A tryptophan on a helix, with an arginine and a phenylalanine a few residues along, is the landmark of this site on a cell wall hydrolase from Paracoccus. The binder is a nanobody of 120 residues, numbered sequentially along the chain rather than by an antibody scheme. Every structure and outcome here is predicted by computer, and none has been measured.

The target, possibly one domain of the enzyme: MLALTRKLAAIAVSVSLALPLAAQADPAKGPETAVQTRYGGADSLRCLTEALYFEARGEGRSGQRAVAEVILNRVDSRAFPNSVCGVVNQRGQFTYNKGRRMSNAAAAARARQIAADALAGAPRALTSGATYFHTTSVRPGWSKRFTRTTRIGSHVFYRQGRRVATN

The starting nanobody: DVQLVESGGGLVQAGGSLGLSCAASGTIGLVLFMGWYRQAPGKQREMVATSDNGGDTEYADSAKGRFTISRDNAKNTVYLQMNSLKPEDTAVYYCNYFGGGMSAPDETYWGQGTQVTVSS

Predicted complex (target, then binder):
């Protein structure tokens, strides 16, 4: 709803937001939803939590944060869907069964906390902008064409394209 | 289950132009690379141009400056505009879809090919 309602451009019509913000600070309502226009809502938290649980629950916190970075980097890229659920449900990208119960409550709680932190704007400092990863046990054809950025646990992370010329 | 269908080939005089198109159908996931390859008689298939899902392109040296690849991700369609055609461009042109998934095996599909013949 939020992303679709604003169609991103509607959020950018923030001129009206500036005027009401000055006149309408209401502590009872708080600033609860303004941060989450693109990553917001219960669906984003649920989808990201499931992805971290099923793709990375055995990777430790750094491994789960790294996978979360890839997902959010994809959301920010025009080459991928523009919502968290769109990214994790994109066919052929994440192979876990969607909607499967997360039967390990401690692992699910950890995944939820890491997902919530990422959606709230935790720094993406682990993967250098990666949009791809694979496990160390495979060698996908695309990995030869991308820039390897780091390895964390059993995952190797990559940014698309060749190294950008610096200036 | 993915099918690639090329169109636009034909006979053209040297110096002329042709536009090729290729549509992918069926149930489709991420299409990372779309591309055009060609095979002249007695030669191996060679890359002509590729485009990734973010718009980055690559061209063979023989195509640079004369050919332009473009793609429409919403229609799963890739195009090759060929200008200033030479007899050396005579070949069967194939489109290619590479669906590189992170945890799935690489999927590669080829079209049936379309003949381009450039007469002098």
């Amino acid at each position: 709803m939020l992303a679709l309602t604003r169609k991103l451009a509607a959020i950018a019509v923030s001129v009206s937001l500036a005027l009401p913000l000055a006149a309408q600070a209401d502590p009872a309502k708080g600033p609860e939803t303004a941060v989450q226009t693109r990553y917001g809502g219960a669906d984003s938290l649920r989808c990201l939590t499931e992805a971290l649980y099923f793709e990375a629950r055995g990777e430790g916190r750094s491994g789960q944060r790294a996978v979360a970075e890839v997902i959010l980097n994809r959301v920010d890229s025009r080459a991928f869907p523009n919502s968290v659920c769109g990214v994790v449900n994109q066919r052929g990208q994440f192979t876990y069964n969607k909607g499967r119960r997360m039967s390990n409550a401690a692992a699910a709680a950890r995944a939820r906390q890491i997902a919530a932190d990422a959606l709230a704007g935790a720094p993406r400092a682990l993967t250098s902008g990666a949009t791809y990863f694979h496990t160390t046990s495979v060698r996908p054809g695309w990995s030869k064409r991308f820039t390897r950025t780091t390895r964390i646990g059993s995952h190797v992370f990559y940014r698309q394209g060749r190294r950008v010329a610096t200036n | 289950d993915v099918q690639l269908v090329e169109s636009g080939g034909g006979l053209v005089q040297a110096g002329g132009s042709l536009g090729l198109s290729c549509a992918a159908s069926g149930t489709i996931g991420l299409v990372l690379f779309m591309g055009w390859y060609r095979q002249a008689p007695g030669k191996q298939r060679e890359m002509v141009a590729t485009s990734d899902n973010g718009g980055d392109t690559e061209y063979a040296d023989s195509a640079k400056g004369r050919f332009t690849i473009s793609r429409d991700n919403a229609k799963n369609t890739v195009y090759l505009q060929m200008n200033s055609l030479k007899p050396e461009d005579t070949a069967v042109y194939y489109c290619n879809y590479f669906g590189g998934g992170m945890s799935a095996p690489d999927e590669t599909y080829w079209g049936q090919g379309t003949q381009v013949t450039v007469s002098s």

Each variant is built on the working design, the best so far, and compared with it.

What does L30I do in CDR1? The binder's Leu30 rests against the target's Phe80, Gln90 and Gln93, all in loops. With isoleucine there, the modelled interface deteriorates sharply, and the mutation is dropped. The variant cannot be placed reliably on the target. Isoleucine has the same atoms as leucine but branches next to the backbone, which may crowd the loop or leave the side chain short of its partners.

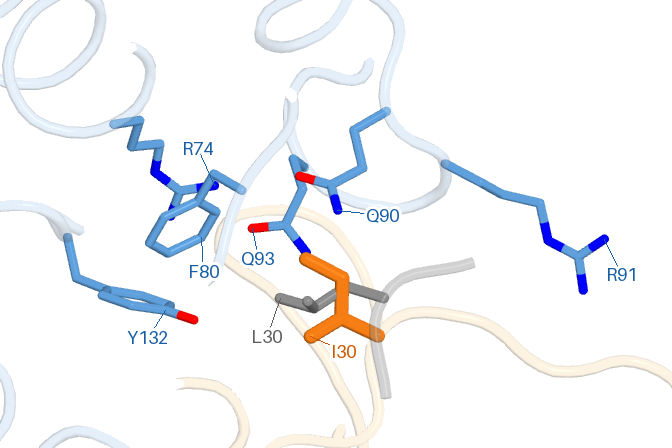
L30I beside the target's Phe80, Gln90 and Gln93, with the old side chain in gray, the new one in orange and target residues in blue. The close-ups each come from a single predicted structure, whose polar contacts are dashed; some don't hold up in repeat predictions, and the text doesn't count them.

How does S103Y fare in CDR3? The binder's Ser103 makes a hydrogen bond to the backbone of the target's Gln93. The swap is computed to be unfavorable and yields no trustworthy pose, so serine stays. Tyrosine also has a hydroxyl, but holds it at the far end of a ring, probably too distant to make the same bond.

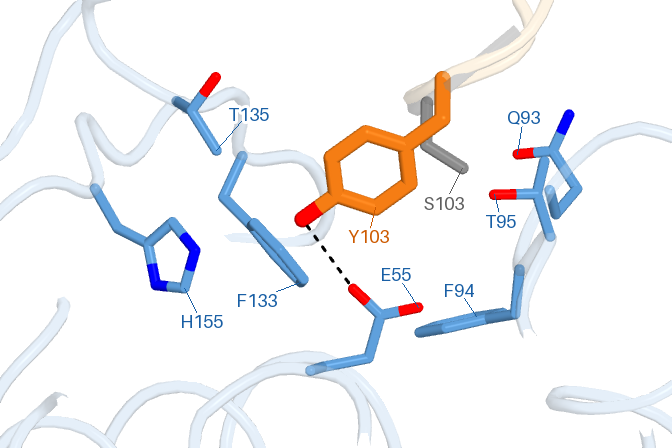
S103Y near the target's Gln93, Phe94 and Thr95.

What comes of I28V+L32Y? In the binder's CDR1, Ile28 only grazes the target's Arg91, while Leu32 sits against the target's aromatic cluster of Tyr132, Trp142 and Phe146. The pair is expected to hurt badly and is set aside. No dependable binding mode emerges. A rigid, hydroxyl-tipped ring may fit poorly among those aromatics, though the valine's share cannot be separated out.

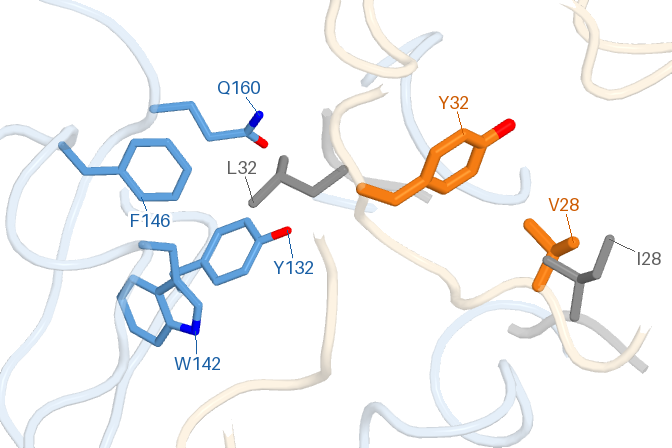
I28V+L32Y laid onto the earlier pose, with the target's Tyr132, Trp142 and Phe146.

And N53R, in CDR2? The binder's Asn53 lies against the target's Ala79 and hydrogen-bonds both to that residue's backbone and to the target's Gln160. Arginine is computed to be strongly unfavorable, leaving the pose uncertain and the working design unchanged. A short amide can donate and accept hydrogen bonds at close range, whereas arginine's long, charged side chain only donates and probably overshoots.

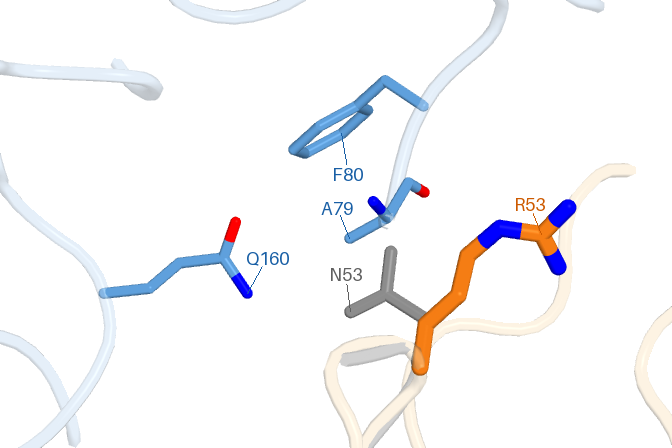
N53R laid onto the earlier pose, with the target's Ala79, Phe80 and Gln160.

What happens with M102F? The binder's Met102 reaches from CDR3 in among the target's Arg74, Phe94, Tyr132 and Phe133. The modelled interface deteriorates greatly, so methionine is retained. The variant finds no convincing position on the target. Aromatic surroundings might seem to invite another ring, but a slim, flexible methionine can probably follow contours that phenylalanine cannot.

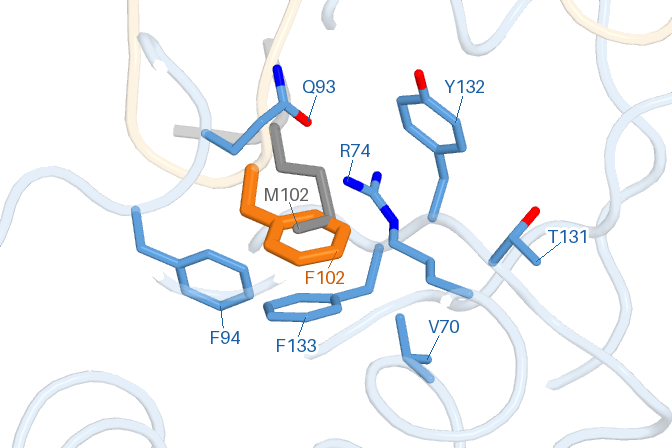
M102F among the target's Arg74, Phe94, Tyr132 and Phe133.

Where does G54A+D56N lead? In the binder's CDR2, Gly54 just brushes the target's Ala79, and Asp56 has no lasting contact. The modelled interface improves, and both mutations enter the working design. Ala54 lightly touches the target's Ala79 and Gln160, and Asn56 skims the target's Gly161. Farther away, the backbone of the binder's Gly100 gains a hydrogen bond to the target's Gln93. The direct contacts are too slight to explain much. Alanine may steady the loop, or losing a charge may matter, but neither mutation is tested alone.

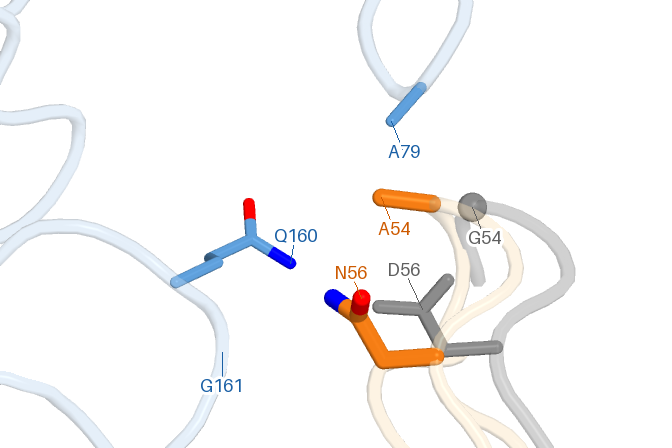
G54A+D56N beside the target's Ala79, Gln160 and Gly161.

What is the effect of L30F? In the working design, the binder's Leu30 contacts the target's Phe80, Gln90, Gln93 and Tyr132. Phenylalanine is computed to be favorable and is carried forward. The ring keeps these partners except Tyr132, and the rest of the interface shifts. The binder's Phe33 gains contact with the target's Trp142, its Ser103 meets the target's Thr95, and its Thr50 hydrogen-bonds to the target's Arg145. In exchange, the binder's Thr27 leaves the target's Arg91, its Asn53 no longer presses against the target's Ala79, and its Gly100 loses the recent hydrogen bond. A flat ring plausibly suits the neighboring aromatic and amide groups. Like leucine, and unlike isoleucine, it also has no branch next to the backbone.

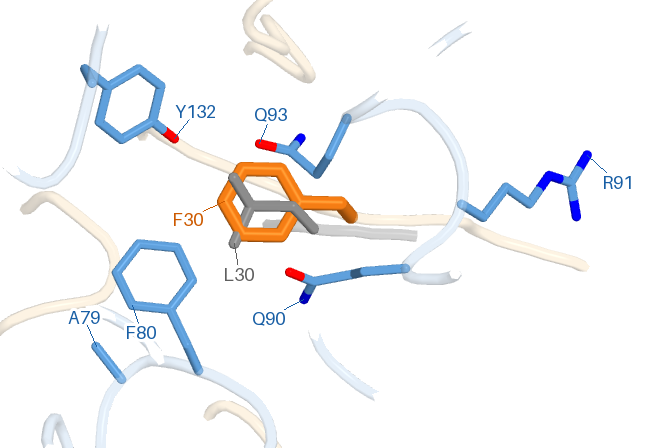
L30F with the target's Phe80, Gln90, Gln93 and Tyr132.

How does G100S play out? The binder's Gly100, in CDR3, has only glancing contact with the target's Gln93, Tyr132 and Trp142. Serine is expected to hurt and is not adopted. It merely brushes the target's Gln93 and Trp142, while the binder's Phe98 loses its contact with that tryptophan. Glycine allows backbone angles that other residues resist, so adding a side chain may distort the loop.

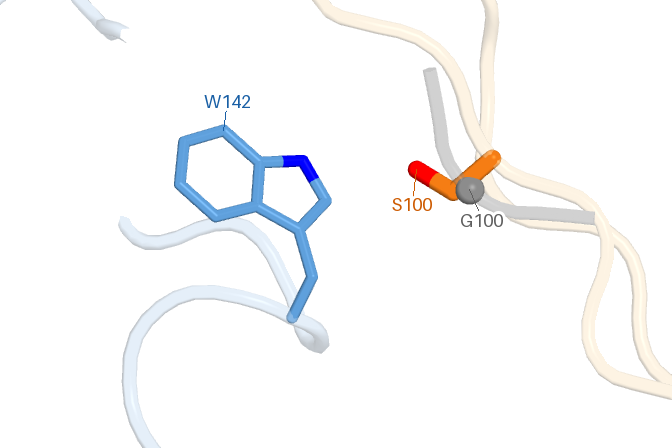
G100S beside the target's Trp142, with the old binder laid onto the new pose.

What about L32A+G101N? The binder's Leu32 lies against the target's Tyr132, Trp142 and Phe146, and the backbone of its Gly101 hydrogen-bonds to that same Trp142. Together the mutations are computed to be unfavorable, and neither is kept. Asn101 preserves the backbone bond, touches the target's Gly92 and hydrogen-bonds to the target's Gln93. The binder's Met102 and Ser103 add backbone bonds to that target loop too. Ala32, however, scarcely reaches the target's Tyr132. The binder's Phe33 also parts from the target's Trp142, and its Thr50 and Asp52 lose their bonds to the target's Arg145 and Gln160, respectively. New polar contacts may not repay the lost hydrophobic packing, though the blame cannot be pinned on one mutation.

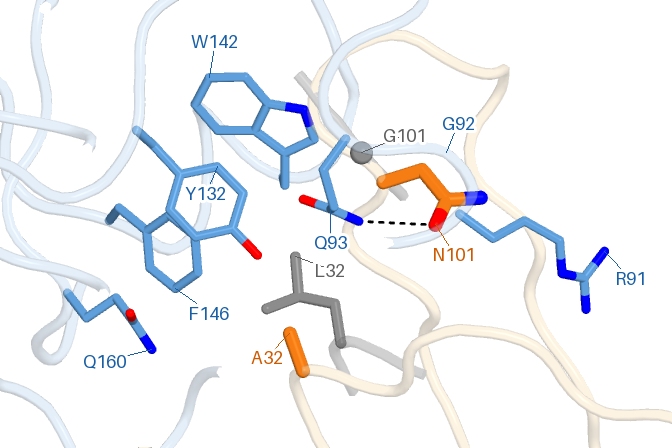
L32A+G101N with the target's Gly92, Gln93, Tyr132, Trp142 and Phe146.

What does N53K bring? The binder's Asn53 still hydrogen-bonds to the target's Ala79 backbone and to its Gln160. With lysine, the modelled interface deteriorates severely, and asparagine remains. As with arginine, no credible pose is found. Both results suggest that a long, positive side chain cannot stand in for a compact amide here.

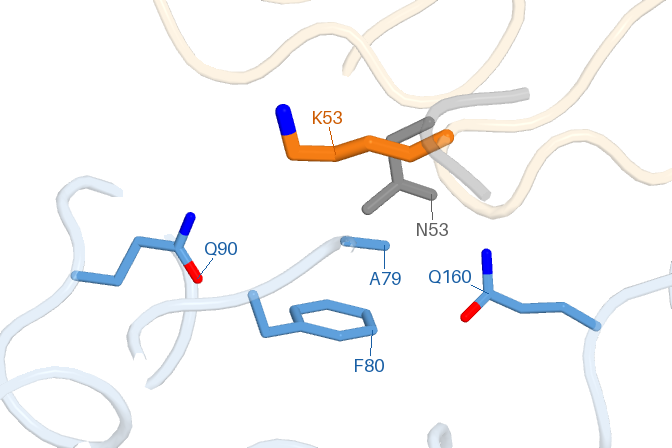
N53K near the target's Ala79, Phe80 and Gln160.

How does F33A+D52S turn out? The binder's Phe33 rests on the target's Trp142, Arg145 and Phe146, while its Asp52 hydrogen-bonds to the target's Gln160. This pair is expected to hurt a great deal and is discarded. The prediction settles on no reliable arrangement. Alanine removes a broad ring and serine shortens a hydrogen-bonding side chain, so either or both could be responsible.

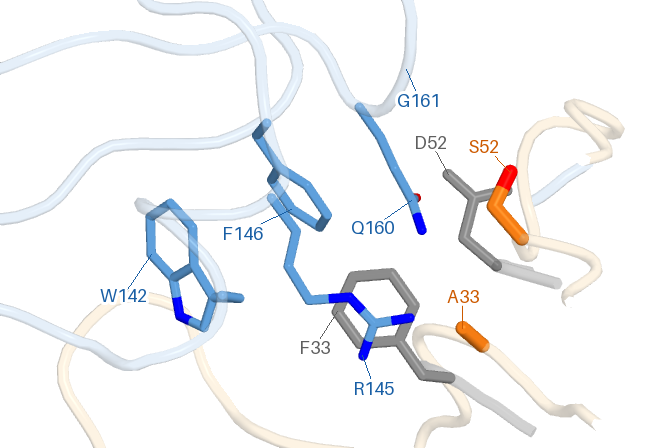
F33A+D52S with the target's Trp142, Arg145, Phe146 and Gln160.

What follows from D52N on its own? The binder's Asp52, hydrogen-bonded to the target's Gln160, becomes a neutral residue of almost the same shape. The change is computed to be highly unfavorable, so aspartate stays. Asn52 only grazes the target's Gln160, and the binder's Asn56 loses contact with the target's Gly161. In CDR3, Met102 gains the target's Val70, while Ser103 trades the target's Thr95 for a hydrogen bond to its Glu55. The carboxylate is probably the better hydrogen-bond acceptor here, and its charge may suit a target segment that also carries Arg162. That would fit the serine variant as well.

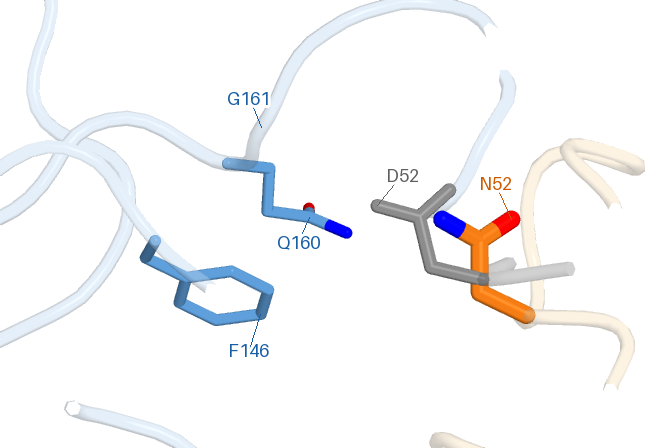
D52N beside the target's Phe146, Gln160 and Gly161.

What does L32I change? The binder's Leu32 is still in contact with the target's Tyr132, Trp142 and Phe146. Isoleucine is expected to help, and it joins the working design. It keeps the target's Trp142 and Phe146 and gives up Tyr132. Meanwhile the binder's Gly100 regains its backbone bond to the target's Gln93, and its Ser103 hydrogen-bonds to the backbone of the target's Gly92 and Gln93. A reshaped hydrophobic side chain of equal size may let CDR3 settle closer, a balance the tyrosine and alanine variants may have missed. The same swap went the other way at binder position 30, so its value depends on the surroundings.

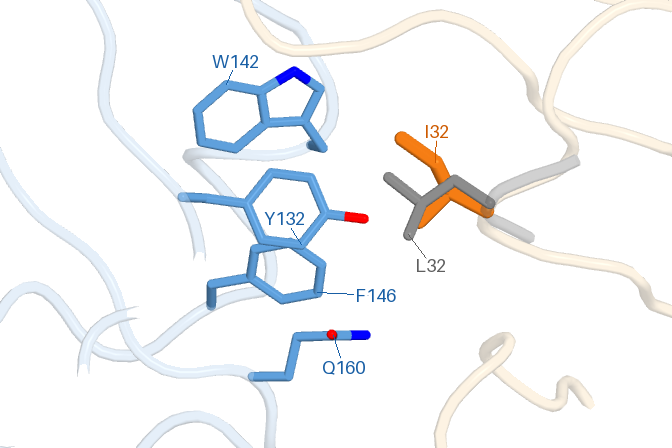
L32I with the target's Tyr132, Trp142 and Phe146.

How does the binder respond to F33L+F98N? Its Phe33 covers the target's Trp142, Arg145 and Phe146, and its Phe98 lies against the target's Gly141 and Trp142. The modelled interface deteriorates markedly, and both phenylalanines are retained. The variant's placement is too uncertain to read contacts from. Removing both rings probably strips much of the nonpolar cover from the target's tryptophan, though their separate contributions are unknown.

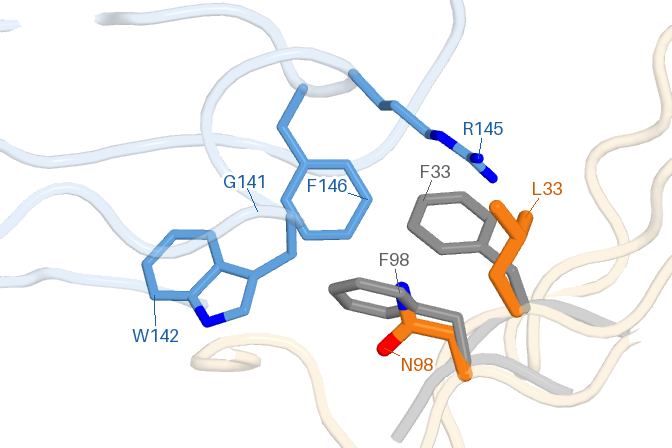
F33L+F98N laid onto the earlier pose, with the target's Gly141, Trp142, Arg145 and Phe146.

And what of G100Q? The binder's Gly100 now hydrogen-bonds through its backbone to the target's Gln93. Glutamine is computed to be very unfavorable and is left out. That bond gives way to a faint touch, the binder's Phe33 loses the target's Trp142, and its Ala104 loses the target's Gly92. The binder's Ile32 gains the target's Tyr132 and its Glu58 forms a salt bridge with the target's Arg162, evidently without making up the difference. As with serine, the loop seems to need glycine's freedom.

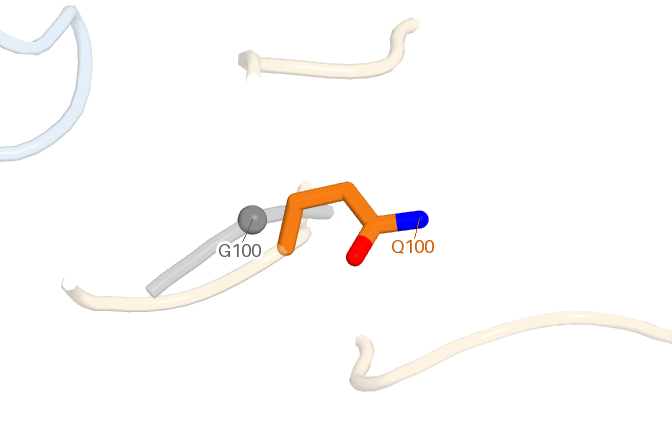
G100Q in close-up, with no target residue near enough to be drawn.

The best design overall carries L30F+L32I+G54A+D56N. Its predicted interface is confident and greatly improved over the start.

Its sequence: DVQLVESGGGLVQAGGSLGLSCAASGTIGFVIFMGWYRQAPGKQREMVATSDNAGNTEYADSAKGRFTISRDNAKNTVYLQMNSLKPEDTAVYYCNYFGGGMSAPDETYWGQGTQVTVSS

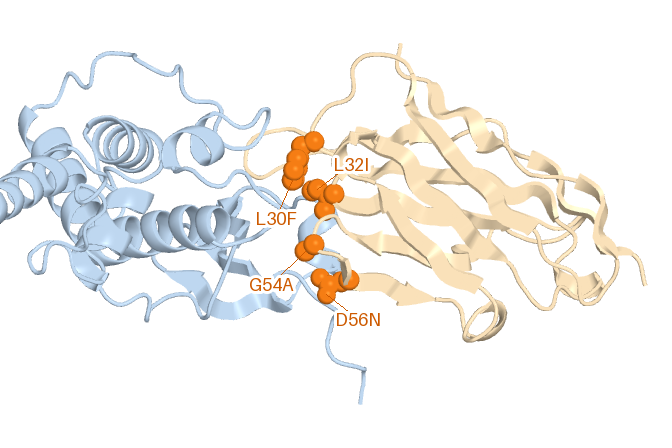
The whole final complex, with the target in pale blue, the binder in pale orange and the side chains that differ from the start as orange spheres.

So what does this target want from a binder? The predictions favor hydrophobic cover around the target's Trp142, supplied by the binder's Ile32, Phe33 and Phe98. They also favor phenylalanine at binder position 30, against the target's Phe80, Gln90 and Gln93, and a flexible Met102 among the target's Arg74, Phe94, Tyr132 and Phe133.

The favored polar contacts are short. The binder's Asp52 and Asn53 engage the target's Gln160, with Ala54 and Asn56 supported only as a pair. In CDR3, Gly100 and a small Ser103 bond to the target's loop around Gln93, while Gly101 and Asp106 bond to the target's Trp142 and Gly141, respectively.

On the binder, the predictions argue against isoleucine at 30, a neutral residue at 52, long positive side chains at 53, replacing the glycine at 100, and rings at 102 or 103. Variants that remove the ring at 33, or put tyrosine or alanine at 32, are also disfavored, although each carries a second mutation that may share the blame.